# Fitting a helical minibinder to the sheet of an NTF2 family protein

An exposed β-sheet poses a mixed chemical problem: a binder has to cover aromatic and aliphatic side chains while accommodating the hydroxyls and charges among them, which would otherwise interact with water. Here the sheet belonged to a nuclear transport factor 2 family protein from Rhodospirillaceae, and the sequence used may represent one domain of it.

Target sequence: MPAPFADPCDSEALKRRLADMLRAVFADPGRIPEFFTDDYEQVTDGERSDRVRFEAHIRHVAGSIRSIEVTVLDAVRQGDAIADRHVVEVVDADGHGAAIEVYLFGTLRGGRLARVSEVTRVLSGDPGLRDLARAAE

Starting minibinder, 69 residues: GVTRTDLMRRLMVAAEDLPFEAYLLGIDMHARLEQVPPGDDAAEQAVLEEYEPKVEALEREYRRRRARR

Here is the predicted structure of the unmutated complex.
Amino acid sequence: MPAPFADPCDSEALKRRLADMLRAVFADPGRIPEFFTDDYEQVTDGERSDRVRFEAHIRHVAGSIRSIEVTVLDAVRQGDAIADRHVVEVVDADGHGAAIEVYLFGTLRGGRLARVSEVTRVLSGDPGLRDLARAAE
Amino acid sequence: GVTRTDLMRRLMVAAEDLPFEAYLLGIDMHARLEQVPPGDDAAEQAVLEEYEPKVEALEREYRRRRARR
Repeated sequence: MPAPFADPCDSEALKRRLADMLRAVFADPGRIPEFFTDDYEQVTDGERSDRVRFEAHIRHVAGSIRSIEVTVLDAVRQGDAIADRHVVEVVDADGHGAAIEVYLFGTLRGGRLARVSEVTRVLSGDPGLRDLARAAE
Repeated sequence: GVTRTDLMRRLMVAAEDLPFEAYLLGIDMHARLEQVPPGDDAAEQAVLEEYEPKVEALEREYRRRRARR
């Protein structure tokens, strides 16, 4: 199977692929290697995480929520560089919800994400749920 | 000192009216930061200081557009 971002595509297709990726990894964190390189690193809200910490965070979120919805609002690609703006809407096991906006800048290697910088903000809902959108370890 | 998070959040705001300009500047800054060796805070700071005036210029354009509306 070709890597998910191996071939360039228009902005609307990129939005769909990013949304599909995010939904896929939250639904099944075992799929993370399909989208992220083995040496993946990110900086989210000033906190650095490697691939291991990122996976642990995604597994924690997946185990802590009742539902998640992902909307990609903007996406741009130039070569192996991408940027997006997306919103994650979560509902935890107790029914408390939040909408969290994410700005992502990333570098691809072989069609997978290798390095990402993100910032987040709470758009609405319970601020205590903000950690579900962050890679804080 | 200026931080990555501060500059990125300022780009978030500018993207409300100038999305392409903000995303392309952010892509460029991210690529430059990727080249800094991990833990080299001085080199990272130098990149951030190079990009702060560019972010400020975008912010002035964002404010100018809103003031004309």

The site included the target's Y103, F105 and V119, along with polar T107 and S117 and charged residues such as D45, D74 and R121. The binder laid two helices across it. Each candidate was made from the best design so far, called the parent. All structures and outcomes below were predicted by computation, and none was checked by experiment.

## 1. R4L

With R4L, in helix 1, predicted affinity fell. The arginine had rested against the target's V43 and hydrogen-bonded to its S117, despite lying near the like charge of target R48. Leucine only grazed S117, and the binder's H30 also lost its contacts with target R115. Removing a possible repulsion apparently did not make up for losing a long hydrogen-bond donor.

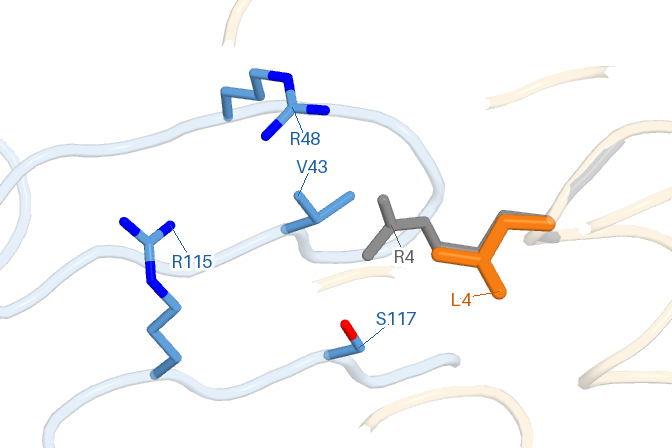
R4L near target V43, R48, R115 and S117, with the old side chain in gray, the new one in orange and target residues in blue. Here and below, any dashes link polar atoms that lie close in one sampled model; the text counts only contacts that most of the models share.

## 2. H30V

H30V, in helix 2, scored below the parent. Histidine had lain across the target's F105, G106 and R115 through S117, hydrogen-bonding to T107, S117 and the R115 backbone. Valine kept only the F105 contact, and the bond from binder E34 to target T107 disappeared too. The loss may have reflected valine's poor coverage of this partly polar patch.

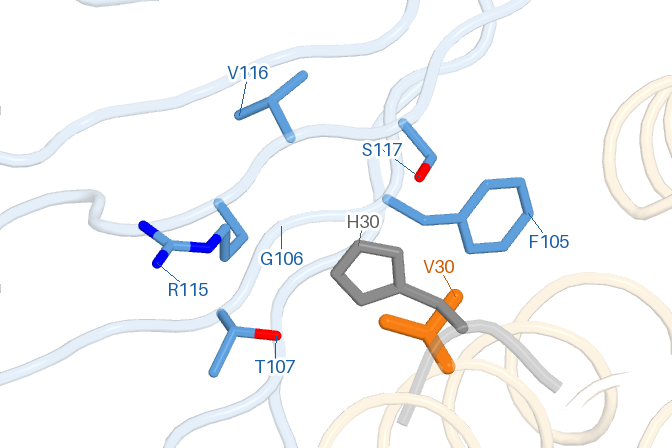
H30V with target F105, G106, T107, R115, V116 and S117.

## 3. T5V/Y23M

Predicted affinity rose with T5V/Y23M, which became the parent. In helix 1, threonine had touched target V119 and hydrogen-bonded to the G46 backbone; valine instead leaned on target D45. In helix 2, methionine gave up tyrosine's hydrogen bond to target D74 but retained its packing against D74, V76, A83 and Y103, adding A75, D84 and a backbone hydrogen bond to Y103.

Nearby, the backbone of binder A22 also bonded to Y103, while that of binder M12 ceased to. Flexible methionine may have let helix 2 settle more comfortably on the sheet, but neither substitution was tried alone, so the gain belonged to the pair.

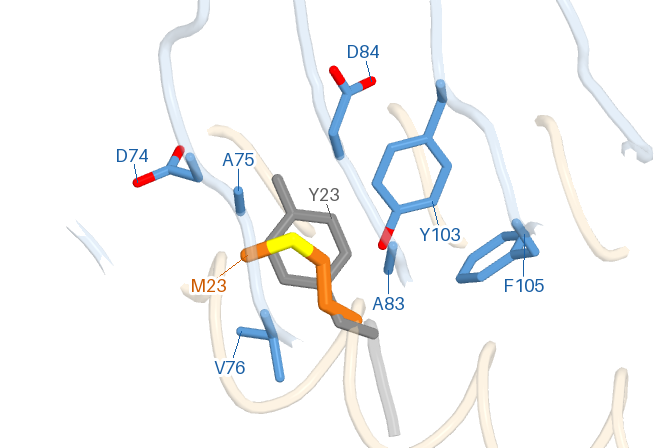
Y23M among target D74, A75, V76, A83, D84, Y103 and F105.

## 4. R4K

R4K brought a predicted gain and was carried forward. In this parent, arginine's only steady contact was its hydrogen bond to target S117, which lysine preserved. Elsewhere, binder A15 shifted from target Y103 to R85, gaining a backbone hydrogen bond, and binder V5 left target D45. Together with R4L, this suggested that position 4 suited a long, positively charged donor, although the local contacts did not explain lysine's advantage over arginine.

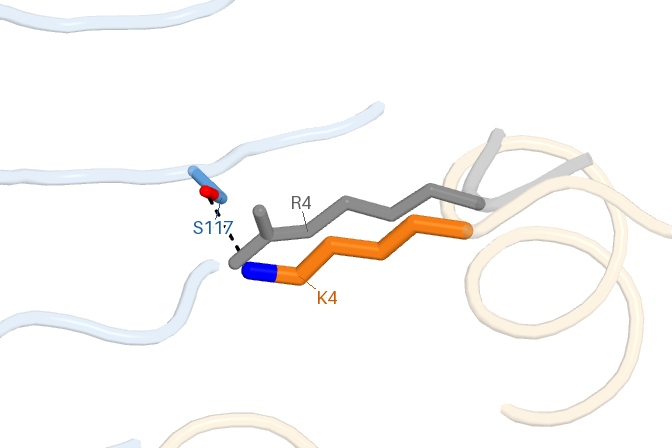
R4K beside target S117.

## 5. M8K

The M8K candidate scored below the parent. From helix 1, methionine had covered the target's F105, S117, E118 and V119. Lysine still reached F105 and V119 and formed a hydrogen bond to S117, but binder K4 lost its own bond to that serine. Placing a charge against a largely nonpolar patch probably carried a desolvation cost that an exchanged hydrogen bond could not repay.

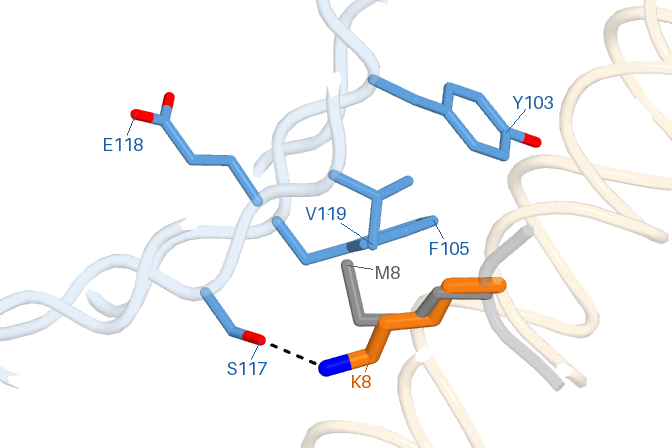
M8K with target Y103, F105, S117, E118 and V119.

## 6. G26L/E34W

G26L/E34W left predicted affinity about level, and the parent was retained. Both positions lay in helix 2. Glycine had scarcely reached target F105, whereas leucine packed against both it and Y103. Tryptophan stayed against target R115 but forfeited glutamate's salt bridge to it and hydrogen bond to T107. Binder M8, M23 and I27 each lost some packing as well. Gains and losses may have cancelled, though the pair could not be separated.

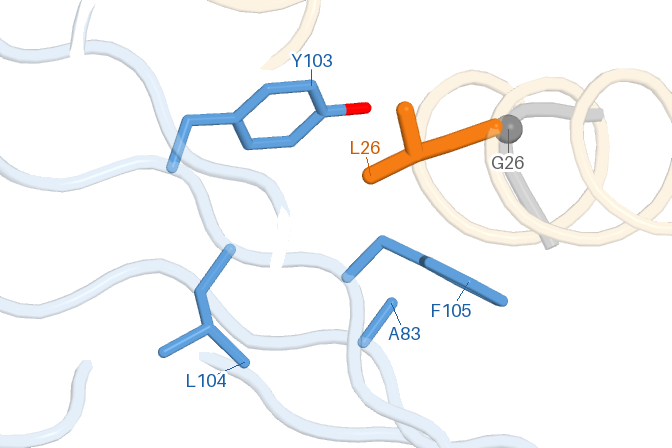
G26L near target A83, Y103, L104 and F105.

## 7. A14I

A14I scored about the same as the parent and was not kept. Neither alanine nor isoleucine made a lasting contact with the target from this helix 1 position, so the added hydrophobic bulk presumably had nothing there to cover.

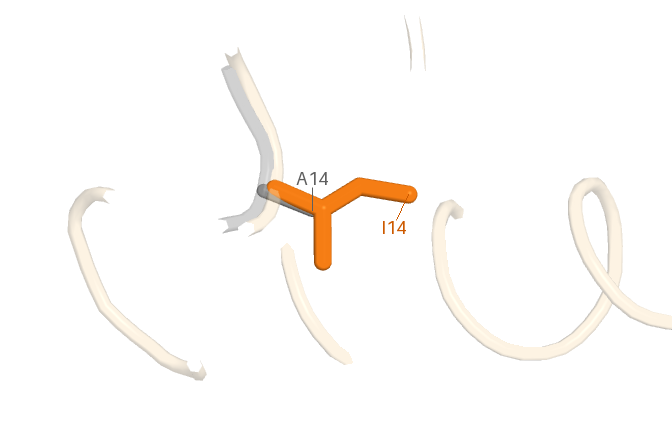
A14I, with no target residue close enough to be drawn.

## 8. A22S

A22S scored above the parent and replaced it. Alanine, in helix 2, had hydrogen-bonded to target Y103 through the backbone; serine made a side-chain hydrogen bond to the same residue. Binder A15 regained contact with Y103 while losing its backbone bond to target R85, and binder L11 eased away from Y103. A small hydroxyl plausibly suited this spot by giving the tyrosine a polar partner without crowding it.

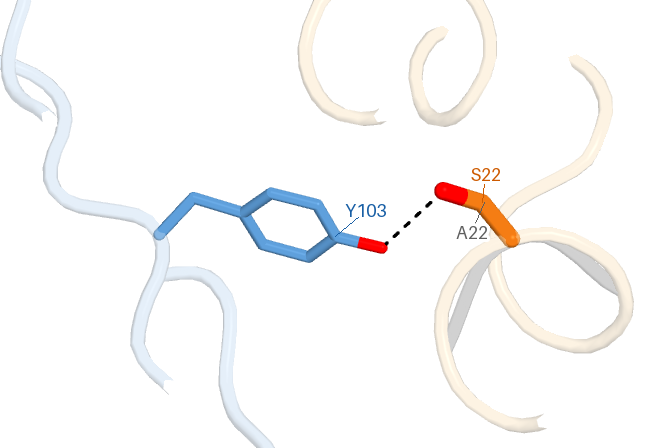
A22S beside target Y103.

## 9. H30F

Predicted affinity held steady with H30F, so histidine stayed. In this parent it touched target F105 and hydrogen-bonded to T107. Phenylalanine packed against F105 and S117 without that bond, while binder K4 lost its bond to S117 and binder I27 lost some packing. The larger ring may have compensated for the missing polar interactions.

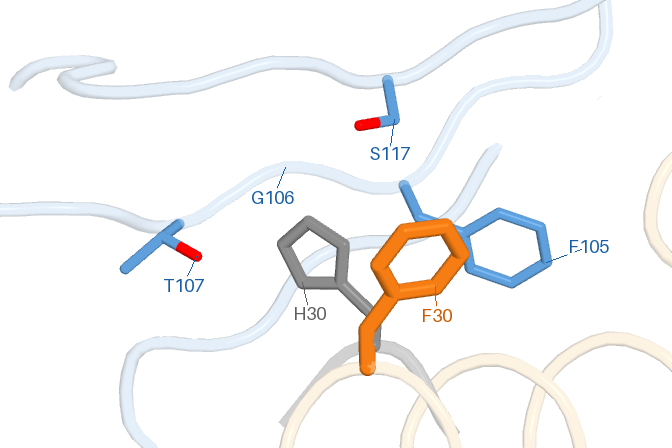
H30F with target F105, G106, T107 and S117.

## 10. S22A/M23L

S22A/M23L produced a predicted loss. Position 22 reverted to a backbone hydrogen bond with target Y103. Leucine touched the same target residues as methionine, but position 23 no longer made its backbone bond to Y103. Because serine had already scored above alanine, the reversion probably contributed; whether branched leucine added a penalty of its own remained unresolved.

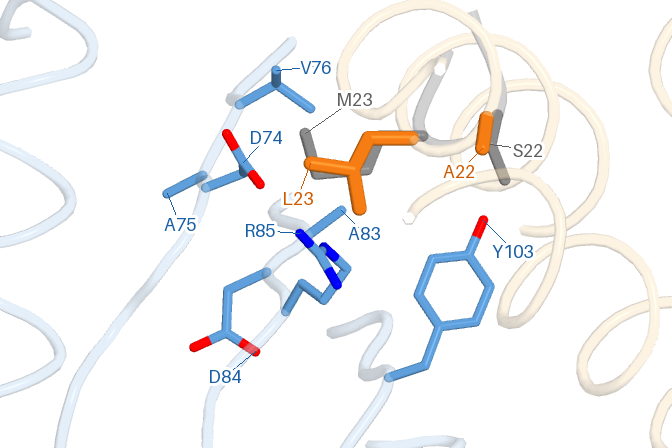
S22A/M23L with target D74, A75, V76, A83, D84, R85 and Y103.

## 11. M8V/P19Y

Predicted affinity fell sharply with M8V/P19Y. In the parent, M8 had covered target F105 and S117 through V119, and P19, in helix 2, had rested on target D74. The candidate could not be placed reliably on the target, leaving no new contacts to interpret. Valine might have been too short to reach the sheet, or replacing proline with bulky tyrosine might have disturbed the seating of helix 2. Neither could be singled out.

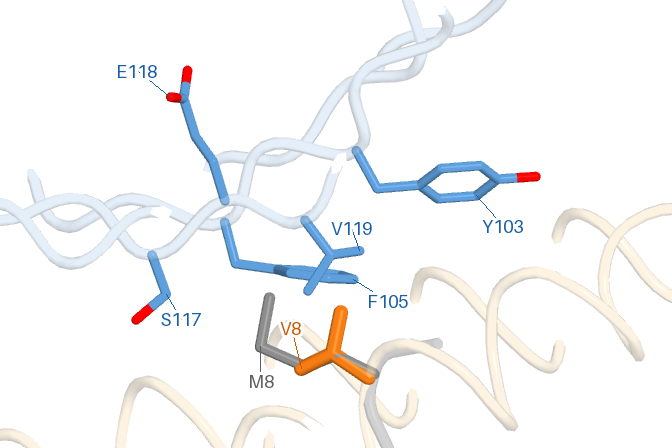
M8V with target Y103, F105, S117, E118 and V119.

## 12. R9N

R9N, in helix 1, made no appreciable difference to predicted affinity and was set aside. Asparagine kept the contact with target V119, but lost both arginine's salt bridge to D45 and its proximity to the positive R130. Binder V5 regained contact with D45. Removing an attraction and a repulsion together may have balanced out.

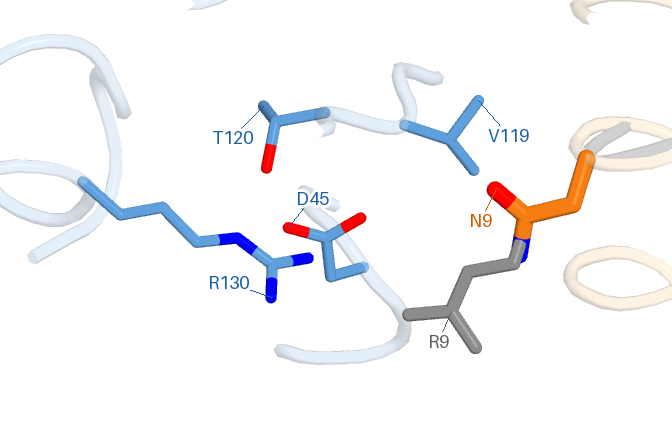
R9N near target D45, V119, T120 and R130.

## 13. L11M

The L11M candidate scored level with the parent, which was retained. Both side chains only brushed target Y103 from helix 1. Although binder V5 again picked up target D45, exchanging one hydrophobic residue for another at this margin seemed to matter little.

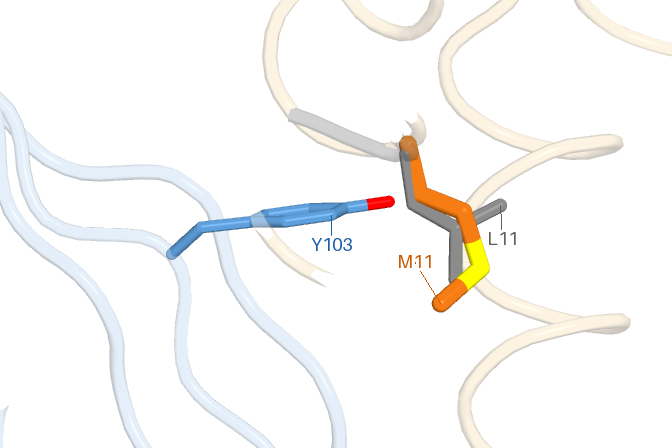
L11M beside target Y103.

## 14. M12W

With M12W, predicted affinity was essentially unchanged, and methionine stayed. It already spanned target E101 through Y103 and V119 through R121 from helix 1. Tryptophan kept those contacts, reached R85 and hydrogen-bonded to E101, but binder A15 lost R85 and binder L24 lost target Q78. There was evidently room for an indole, whose added contacts may have been offset by those lost elsewhere.

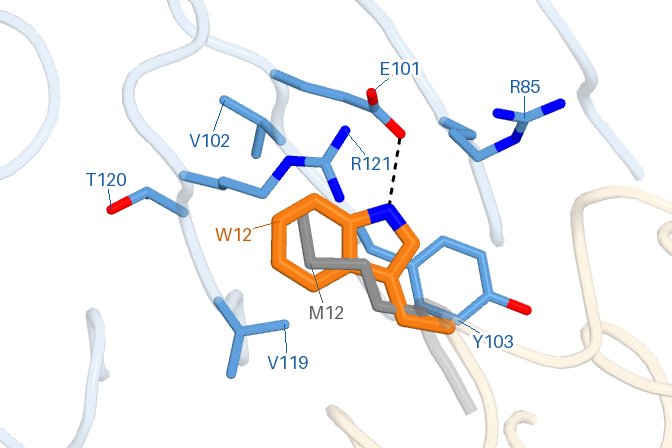
M12W among target R85, E101, V102, Y103, V119, T120 and R121.

## 15. A15R

A predicted loss followed A15R, in helix 1. Alanine had fitted against the target's R85 and Y103. Arginine formed a salt bridge with target E101, but left Y103 and brought its charge close to R85 and R121. Binder M12, P19 and F20 also lost packing. Repulsion and added bulk probably outweighed the new ion pair.

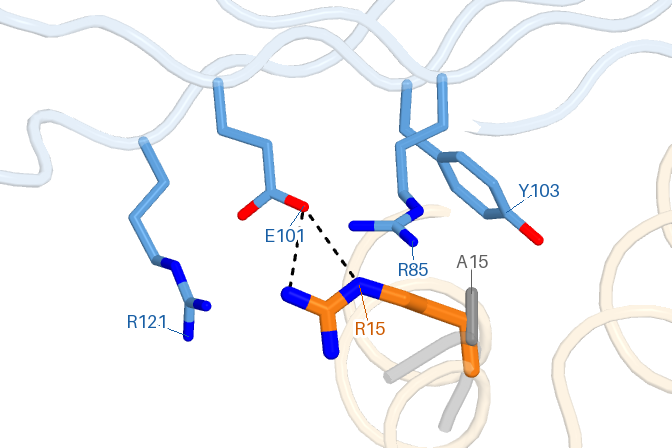
A15R with target R85, E101, Y103 and R121.

## 16. H30T

H30T scored on a par with the parent and was not adopted. Threonine made only glancing contact with target F105 and lacked histidine's hydrogen bond to T107, while binder E34 lost its packing against target R115. The contacts did not explain why this was tolerated when similarly sized valine was not. Threonine's polarity may have helped, but valine had also been tried in an earlier parent, where histidine was more extensively engaged.

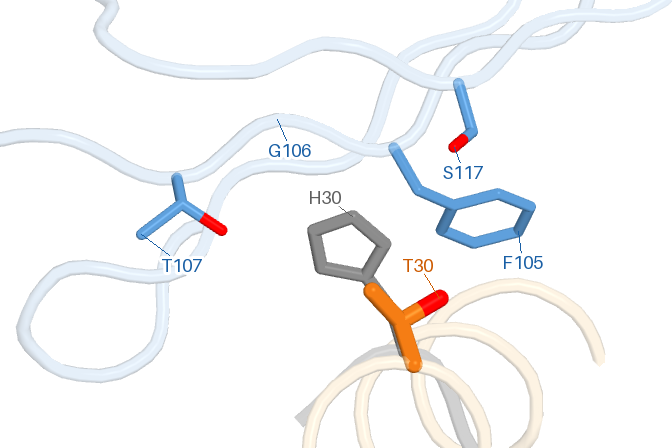
H30T with target F105, G106, T107 and S117.

## The resulting design and the target's preferences

The best design was candidate 8, carrying R4K/T5V/A22S/Y23M. It scored far above the starting design, and its interface was predicted with confidence.

Final sequence: GVTKVDLMRRLMVAAEDLPFESMLLGIDMHARLEQVPPGDDAAEQAVLEEYEPKVEALEREYRRRRARR

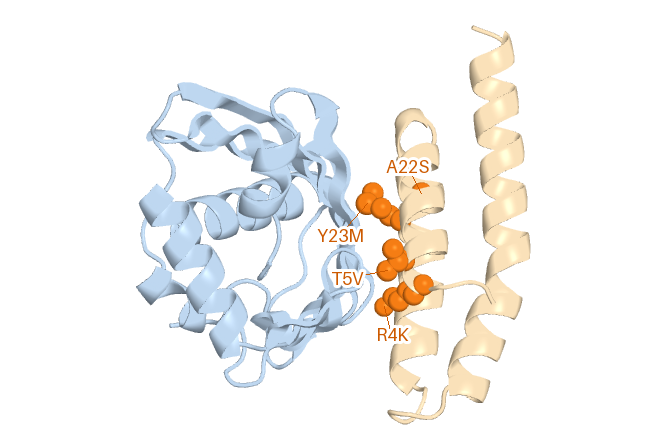
The whole final complex, with the target in pale blue, the binder in pale orange and the side chains of R4K/T5V/A22S/Y23M as orange spheres.

The predictions favored broad nonpolar coverage of the sheet. Binder M8 and M12 covered the region around target Y103, F105 and V119, with tryptophan also tolerated at position 12. Binder M23, introduced together with V5, joined I27 over target V76 and A83. Around this core, the preferred polar residues were lysine at position 4, reaching target S117, and serine at position 22, bonding to target Y103.

Binder E16 and E34 paired with target R121 and R115, respectively, though their individual contributions were never isolated. Position 30 accepted histidine, phenylalanine or threonine, and positions 9, 11 and 14 were indifferent to the substitutions tried.

The predictions argued against leucine at position 4, lysine at the nonpolar position 8, valine at position 30, and arginine in place of the small A15 beside the target's own arginines. They also disfavored S22A/M23L and, most strongly, M8V/P19Y. An added contact alone did not ensure a predicted gain; the favored side chains appeared to suit both the space and the charges around them.